# Mutating a nanobody against HigB

The target was the mRNA interferase HigB from Desulfovibrionales.

Target sequence: MAGMNVLSRKTLNCYCEKYAEARGNLLAWYDLVSKKRYANHAELKKDFPSADHIGGTRYVFNIKGNNFRLIVWIRFEVGQMYVKWFGTHAEYDKIKAAEVPYDDPCH

Starting nanobody, numbered sequentially along its chain: QVQLVESGGGLVQAGGSLRLSCAASGFTSNDWLGYWYRQAPGKEREWVAAIDPDGDETEYADSVKGRFTISRDNAKNTVYLQMNSLKPEDTAVYYCYVLDDREYWGQGTQVTVSA

Modelled complex:
């Protein structure tokens, strides 16, 4: 139908509370991907040129310029995205992006 | 080695209920998304429901919303689909699907809803 199904709004809201300075940028990301269906990585890059494939089903987006990183599992065939991790660039440098588990920011 | 084994399918009258199970083995953690898909004869496979690793967030296709409930028991590495108020159009093979960094499919379980 209209756009990508993002799991979950609750997770995003908790990240917005944790990183208040990125709230507007993260919600703008959510709004864009919820309104447009992407069939593959190439289509995604047209709207998000800095989005990169990490490996497997993992993709990373730059949020608020280069200040924040958002790691998302994406299943293009069924139009689903799952938010795995969100944090500052400095925090991103300390993790293994290809392996980071679901962060669970609401707990 | 990862295995997904579905069970709980069968024949039921319209208005009835069934509970499907998907036993997921071979994962080293609970950090995976669980899904149910279904495929009716002569139709494309369609997404039915999804559940996050903690079981806190769920999503449903419009055609099943309010009638089906996906859940998981991480102590048993099992995903469930509770199907209530079943209709003949729910007749399909139901597939468990798990998304880690890779995709895993079960072999499916038949659900038949008679008028």
């Amino acid at each position: 139908m209209a756009g990508m199904n993002v799991l979950s709004r609750k997770t995003l809201n908790c990240y917005c509370e944790k990183y208040a300075e990125a709230r507007g940028n993260l919600l703008a990301w959510y709004d864009l991907v919820s309104k447009k269906r992407y069939a593959n990585h190439a289509e995604l890059k047209k709207d998000f040129p800095s989005a990169d494939h990490i490996g497997g089903t993992r993709y990373v987006f730059n949020i608020k310029g280069n200040n924040f990183r958002l790691i998302v599992w994406i299943r293009f065939e069924v139009g689903q995205m799952y938010v795995k991790w969100f944090g500052t660039h400095a925090e991103y440098d300390k993790i293994k992006a290809a392996e980071v588990p679901y962060d669970d920011p609401c707990h | 080695q990862v295995q997904l084994v579905e069970s709980g399918g069968g024949l039921v009258q319209a208005g009835g209920s069934l509970r499907l199970s998907c036993a997921a083995s071979g994962f080293t953690s609970n950090d995976w998304l669980g899904y149910w898909y279904r495929q009716a004869p002569g139709k494309e496979r369609e997404w039915v429901a999804a559940i996050d690793p903690d079981g806190d967030e769920t999503e449903y296709a419009d055609s099943v919303k309010g009638r089906f409930t996906i859940s998981r028991d991480n102590a048993k590495n099992t995903v469930y689909l509770q199907m209530n108020s079943l209709k003949p159009e729910d007749t399909a093979v139901y597939y468990c699907y798990v998304l880690d960094d890779r995709e895993y499919w079960g072999q499916g379980t038949q659900v038949t809803v008679s008028a």

Every structure and binding effect described here was predicted by computer, and none was measured.

## Step 1: Aspartate 56 to glutamine

With aspartate 56 changed to glutamine in CDR2, the binder's predicted hold on the target loosened. Asp56 had only grazed the target's Lys10, yet the variant could not be placed reliably. Attraction between those opposite charges may have mattered even at a distance. The starting design remained the incumbent, our best so far.

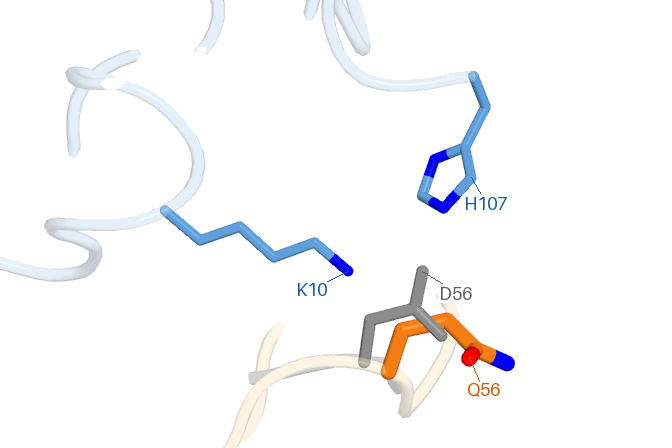
Aspartate 56 to glutamine, with the old side chain in gray, the new one in orange, and target Lys10 and His107 in blue. Here and below, any dashes link polar atoms that lie close in one sampled model; the text goes by what most predictions agree on, which may be fewer bonds.

## Step 2: Aspartate 100 to isoleucine

Taken alone, aspartate 100 to isoleucine in CDR3 gave a variant predicted to bind far less tightly than the incumbent. Asp100 had made only light contact with target Thr57 and Trp73, and with isoleucine no convincing complex emerged. A branched, hydrophobic side chain might have seemed a natural neighbor for tryptophan, but perhaps it did not suit the shape of this loop. The mutation was dropped.

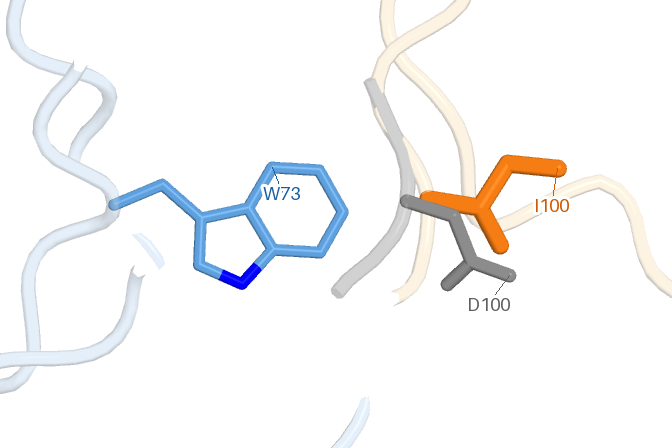
Aspartate 100 to isoleucine beside target Trp73, with the variant laid onto the earlier design's pose.

## Step 3: Leucine 33 to methionine, aspartate 54 to asparagine

The computed effect of these two mutations on binding was positive. In CDR1, Leu33 had rested against target Trp73 and Tyr82. The longer, more flexible methionine kept that packing and also reached target Leu7. In CDR2, Asp54 had sat near a like charge, the target's Asp104, whereas neutral Asn54 just brushed that residue and target Tyr102. The backbone of binder Asp101 also gained a hydrogen bond to target Thr57.

Fuller packing and less repulsion were both plausible reasons, but we could not divide the credit. The pair became part of the incumbent.

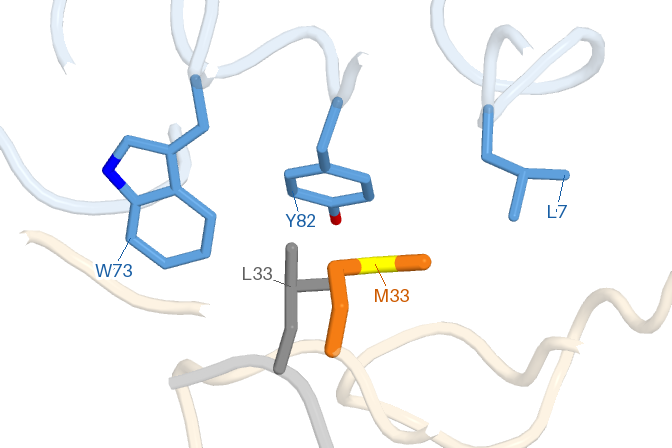
Leucine 33 to methionine among target Leu7, Trp73 and Tyr82.

## Step 4: Proline 53 to glycine, aspartate 100 to phenylalanine

For this pair, the direction of predicted binding was steeply downward. Pro53 in CDR2 had leaned on target Tyr82, while binder Asp100 had lain against target Trp73 and hydrogen-bonded through its backbone to Thr57. The variant had no dependable placement. Glycine removed a rigid ring and phenylalanine added bulk to CDR3, and either could have been responsible. The incumbent stood.

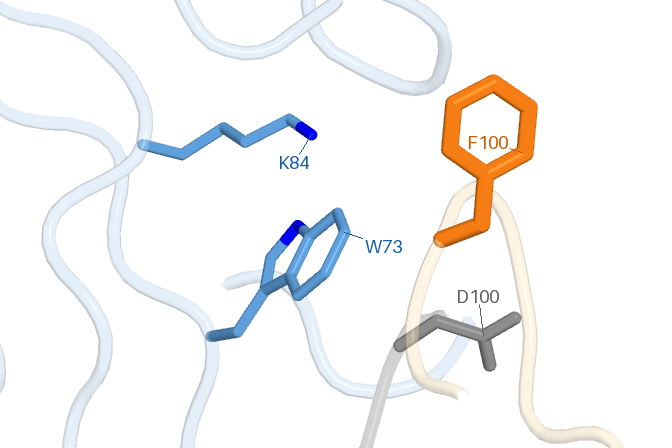
Aspartate 100 to phenylalanine near target Trp73 and Lys84.

## Step 5: Aspartate 101 to glutamate

When aspartate 101 to glutamate was introduced in CDR3, the modelled complex was weaker. The longer acid kept the salt bridge to target Arg58 and the hydrogen bond to Trp73, and added packing against that tryptophan. Its backbone, however, lost its hydrogen bonds to target Thr57. In the loop as it then stood, the extra methylene apparently came at the expense of backbone fit, and the variant was set aside.

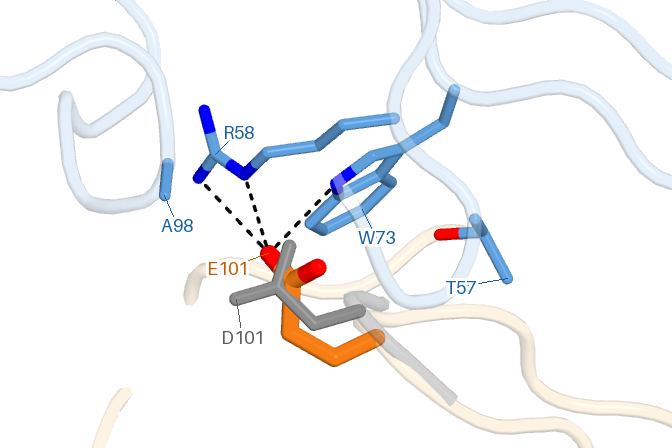
Aspartate 101 to glutamate with target Thr57, Arg58 and Trp73.

## Step 6: Tyrosine 35 to valine, glutamate 59 to glycine

With these mutations, the binder's computed grip slackened greatly. Tyr35 in CDR1 had packed against target Gln80 and hydrogen-bonded to it, but the short valine found no lasting contact. In CDR2, Gly59 scarcely reached target Leu7, where Glu59 had rested. Binder Tyr97 also left target Val78, and binder Asp101 lost a backbone hydrogen bond to target Thr57. New packing between binder Asp31 and target Pro101 evidently did not compensate, and neither mutation was kept.

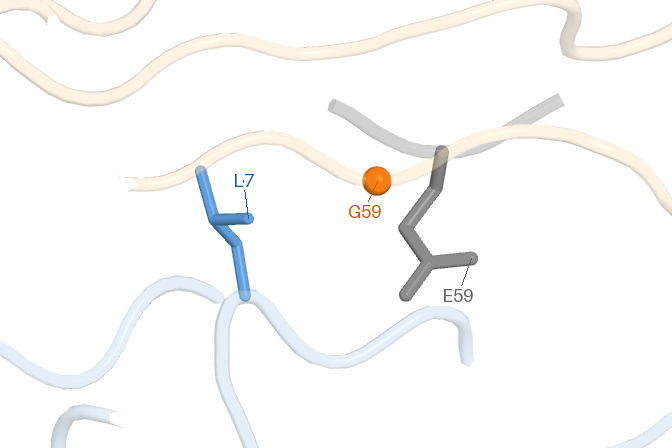
Glutamate 59 to glycine beside target Leu7.

## Step 7: Tyrosine 97 to phenylalanine

On its own, tyrosine 97 to phenylalanine was expected to leave the nanobody less tightly bound than the incumbent. Either ring, at the base of CDR3, lay against target Val78, so the contacts did not explain why the hydroxyl mattered. Tyrosine stayed.

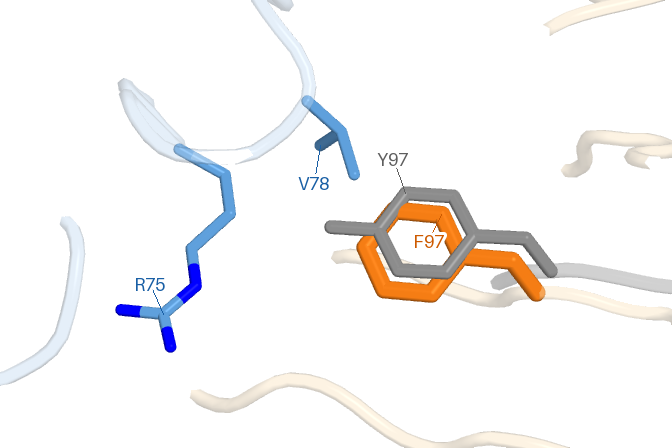
Tyrosine 97 to phenylalanine near target Arg75 and Val78.

## Step 8: Aspartate 31 to phenylalanine, glutamate 103 to lysine

The predicted effect of this pair on binding was strongly negative. Asp31 in CDR1 had formed a salt bridge with target Lys84 and a hydrogen bond to the backbone of target Tyr102. Glu103 in CDR3 had paired with target Arg75. With one charge removed and the other reversed, no credible bound arrangement remained. Lost charge complementarity was a likely cause, although neither mutation was tested alone. Both acids were retained.

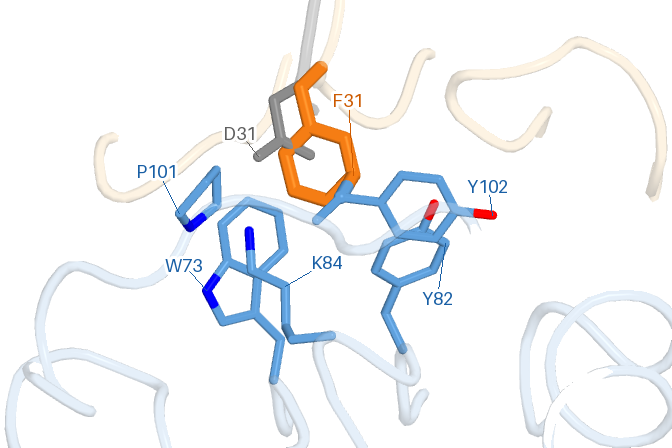
Aspartate 31 to phenylalanine with target Lys84, Pro101 and Tyr102.

## Step 9: Tyrosine 35 to phenylalanine, aspartate 101 to glycine

In short, these mutations sent computed binding sharply down. Phenylalanine lacked the hydroxyl that binder Tyr35 could offer target Gln80. Glycine lacked the carboxylate with which binder Asp101 had engaged target Arg58 and Trp73, and it probably made CDR3 floppier. The variant's position on HigB was uncertain, so we could not tell which loss dominated. The incumbent was unchanged.

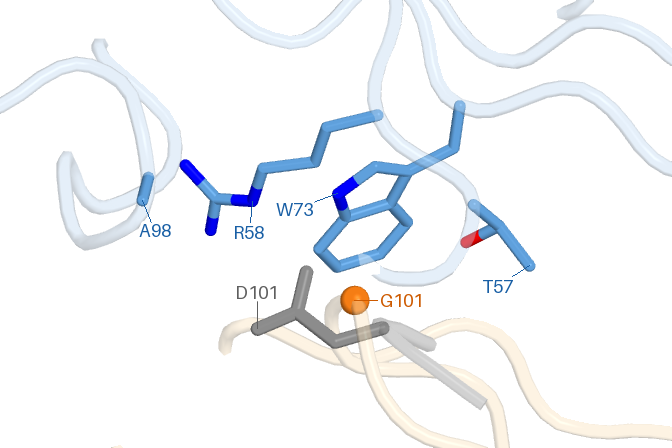
Aspartate 101 to glycine beside target Thr57, Arg58 and Trp73.

## Step 10: Aspartate 100 to serine, aspartate 101 to glutamate

When these neighboring CDR3 mutations were introduced together, the predicted complex was tighter. Ser100 preserved the backbone hydrogen bond to target Thr57 and the packing against Trp73. Binder Glu101 engaged target Arg58 and Trp73 as in step 5, but this time its backbone stayed bonded to Thr57.

Recall that glutamate alone had been a setback. The two variants differed only at position 100, so serine made the difference in that setting, perhaps because a small, uncharged neighbor let the longer acid settle. Both mutations were carried forward.

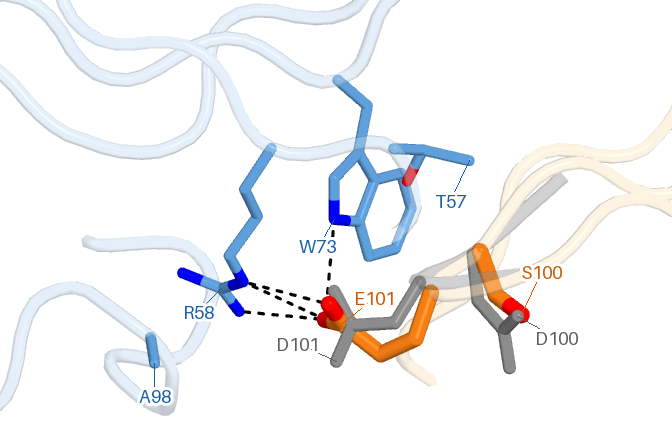
Aspartate 100 to serine and aspartate 101 to glutamate with target Thr57, Arg58 and Trp73.

## Step 11: Glutamate 101 to glycine

With glutamate 101 changed to glycine, the binder's modelled hold became far looser. The side chain that had met target Arg58 and Trp73 was gone, and the variant could not be positioned with any certainty. Unlike step 9, this step isolated position 101, suggesting that it anchored the loop. Glutamate remained.

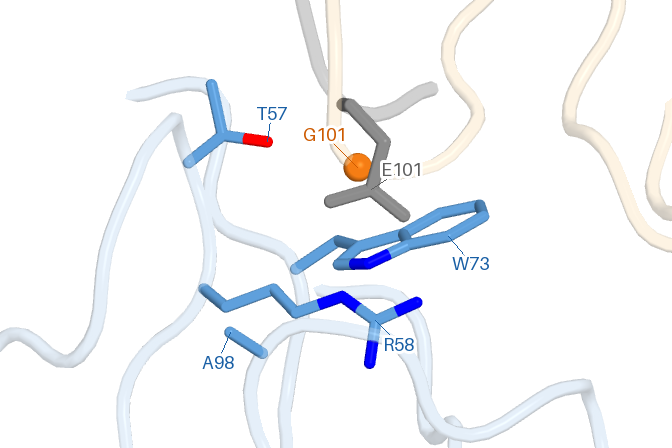
Glutamate 101 to glycine near target Thr57, Arg58 and Trp73.

## Step 12: Tyrosine 35 to phenylalanine, serine 100 to glycine

This double variant was predicted to bind much less tightly than the incumbent. Binder Phe35 still lay against target Gln80 and also met Leu7. Binder Gly100 kept its backbone bond to target Thr57 but no longer packed against Trp73. Farther away, binder Asp31 lost its hydrogen bond to target Tyr102, and binder Glu57 lost those to target Ser8 and Lys10. The missing hydroxyl, a more flexible CDR3, or both may have unsettled the fit. The pair was discarded.

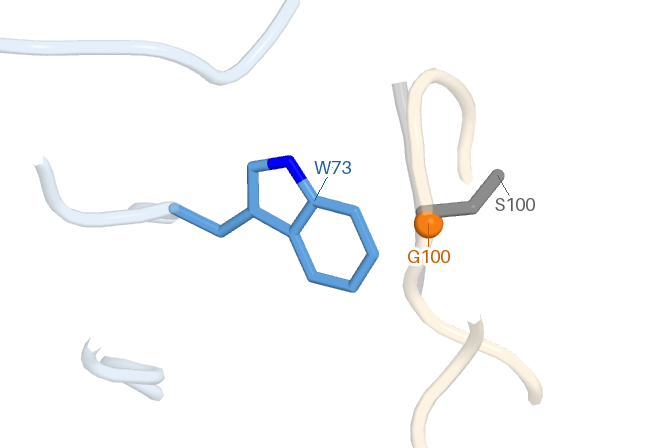
Serine 100 to glycine beside target Trp73.

## Step 13: Glutamate 101 to asparagine, arginine 102 to aspartate

The effect of these CDR3 mutations on computed binding was heavily negative. Asn101 hydrogen-bonded to target Thr57, Arg58 and Trp73, but glutamate's salt bridge and packing were gone. Binder residue 102 only skimmed Thr57, before and after, and binder Glu57 again lost its hydrogen bonds to target Ser8 and Lys10. A neutral amide may have been a poor substitute for the acid, though the charge reversal next door could also have contributed. Neither was adopted.

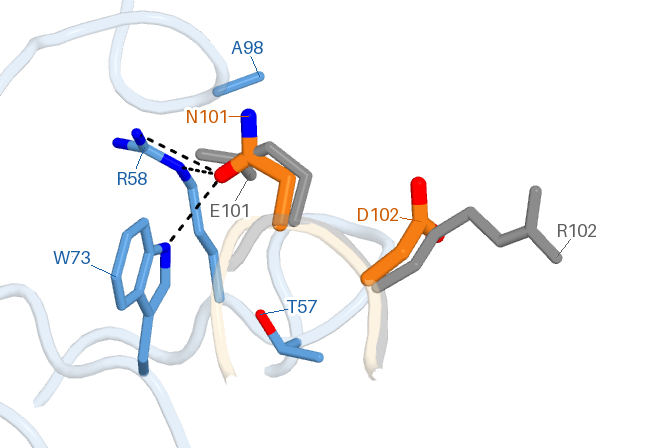
Glutamate 101 to asparagine and arginine 102 to aspartate with target Thr57, Arg58 and Trp73.

## Step 14: Tyrosine 35 to valine, leucine 99 to phenylalanine

For these two mutations, predicted binding moved a long way down. Binder Tyr35 had contacted target Gln80, and Leu99 in CDR3 had nestled among target Thr57, Trp73 and Arg75. Afterward there was no trustworthy complex to inspect. Valine may have been too short, or phenylalanine too bulky. The incumbent stayed.

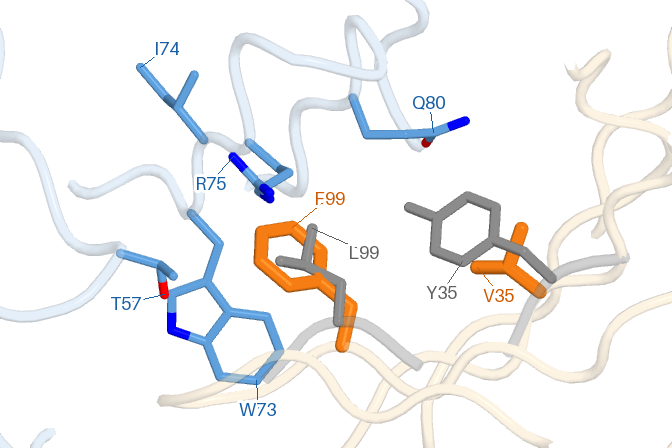
Leucine 99 to phenylalanine and tyrosine 35 to valine with target Thr57, Trp73, Arg75 and Gln80.

## Step 15: Aspartate 52 to threonine

When aspartate 52 to threonine was introduced in CDR2, the modelled complex was tighter. Asp52 had just grazed target Tyr82, and threonine added glancing contacts with target Leu7 and Ser8. An uncharged side chain bearing a methyl group plausibly suited this rather hydrophobic spot better than a carboxylate. The gain came even though binder Asp31 and Glu57 lost their hydrogen bonds to the backbones of target Tyr102 and Lys10, respectively. Threonine joined the incumbent.

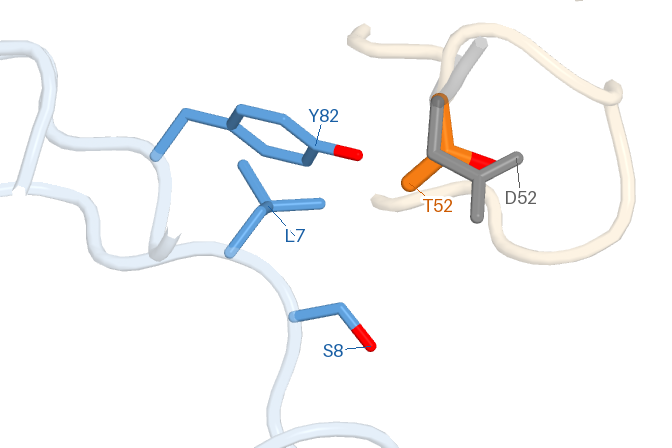
Aspartate 52 to threonine among target Leu7, Ser8 and Tyr82.

## Step 16: Aspartate 31 to asparagine, glutamate 101 to alanine

With this pair, the binder's expected hold weakened drastically. The mutations removed the charges that had formed salt bridges with target Lys84 and Arg58, and no clear binding mode was left. That fitted the loss at position 101 in step 11, but left the share of position 31 unknown. Both mutations were rejected.

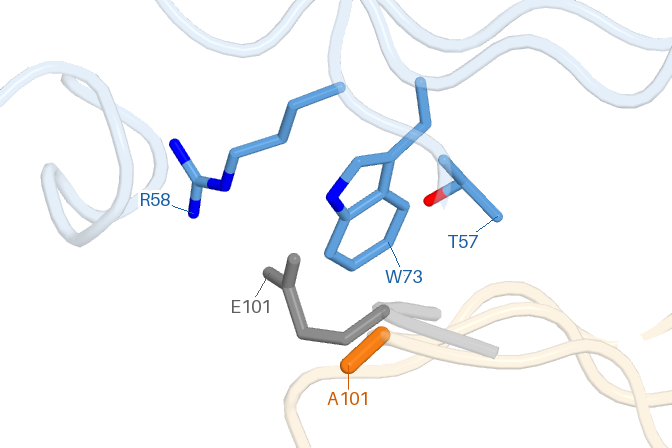
Glutamate 101 to alanine near target Thr57, Arg58 and Trp73, with the variant laid onto the earlier design's pose.

## Step 17: Glutamate 59 to serine, arginine 102 to glutamine

Taken together, these mutations were predicted to make binding far weaker than the incumbent's. Yet binder Ser59 still rested on target Leu7, binder Gln102 brushed target Thr57 as arginine had, and binder Thr52 gained packing against target Tyr82. The contacts offered no explanation for the drop, and the pair was not kept.

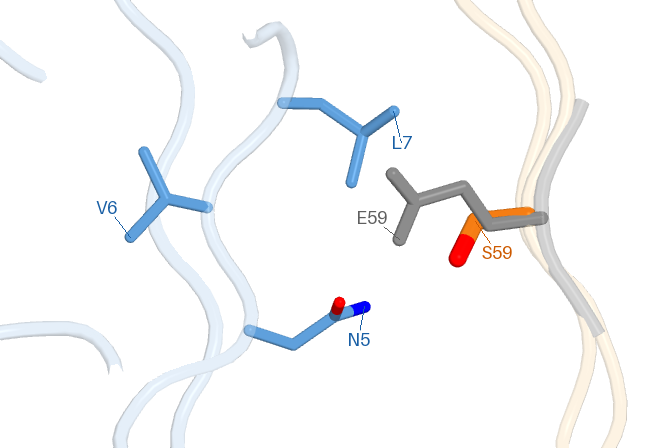
Glutamate 59 to serine beside target Asn5, Val6 and Leu7.

## The resulting design and its lessons

The best design overall was: QVQLVESGGGLVQAGGSLRLSCAASGFTSNDWMGYWYRQAPGKEREWVAAITPNGDETEYADSVKGRFTISRDNAKNTVYLQMNSLKPEDTAVYYCYVLSEREYWGQGTQVTVSA

It carried leucine 33 to methionine, aspartate 52 to threonine, aspartate 54 to asparagine, aspartate 100 to serine and aspartate 101 to glutamate. Its interface was modelled with confidence, and its predicted binding was far better than the starting nanobody's.

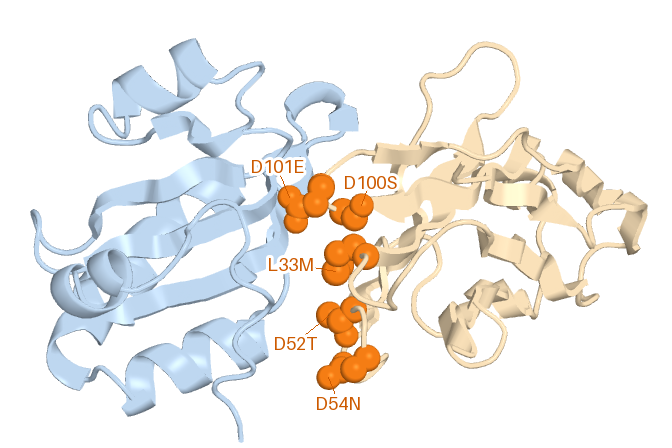
The whole final complex, with HigB in pale blue, the binder in pale orange, and side chains that differ from the start as orange spheres.

So what did HigB want from a binder? The predictions favored acids facing its basic residues. The clearest case was binder Glu101, which met target Arg58 and Trp73 while its backbone bonded to Thr57. Binder Asp31, Asp56 and Glu103 likewise ended up paired with target Lys84, Lys10 and Arg75, respectively. Where acids had no such partner, the favored designs carried neutral, polar residues: Thr52, Ser100 alongside Glu101, and Asn54, which was tested only with Met33.

For packing, the predictions favored a binder with flexible, hydrophobic Met33 across target Leu7, Trp73 and Tyr82, and with Leu99 against target Thr57 and Trp73. They also favored keeping binder Tyr35 at target Gln80 and binder Tyr97 at target Val78.

They argued against removing the acid at binder position 56 or 101, putting isoleucine at 100, or stripping the hydroxyl from Tyr97. With less certainty, because the mutations came in pairs, they also disfavored phenylalanine or glycine at 100, and replacing the binder's Asp31, Tyr35, Pro53, Glu59, Leu99, Arg102 or Glu103.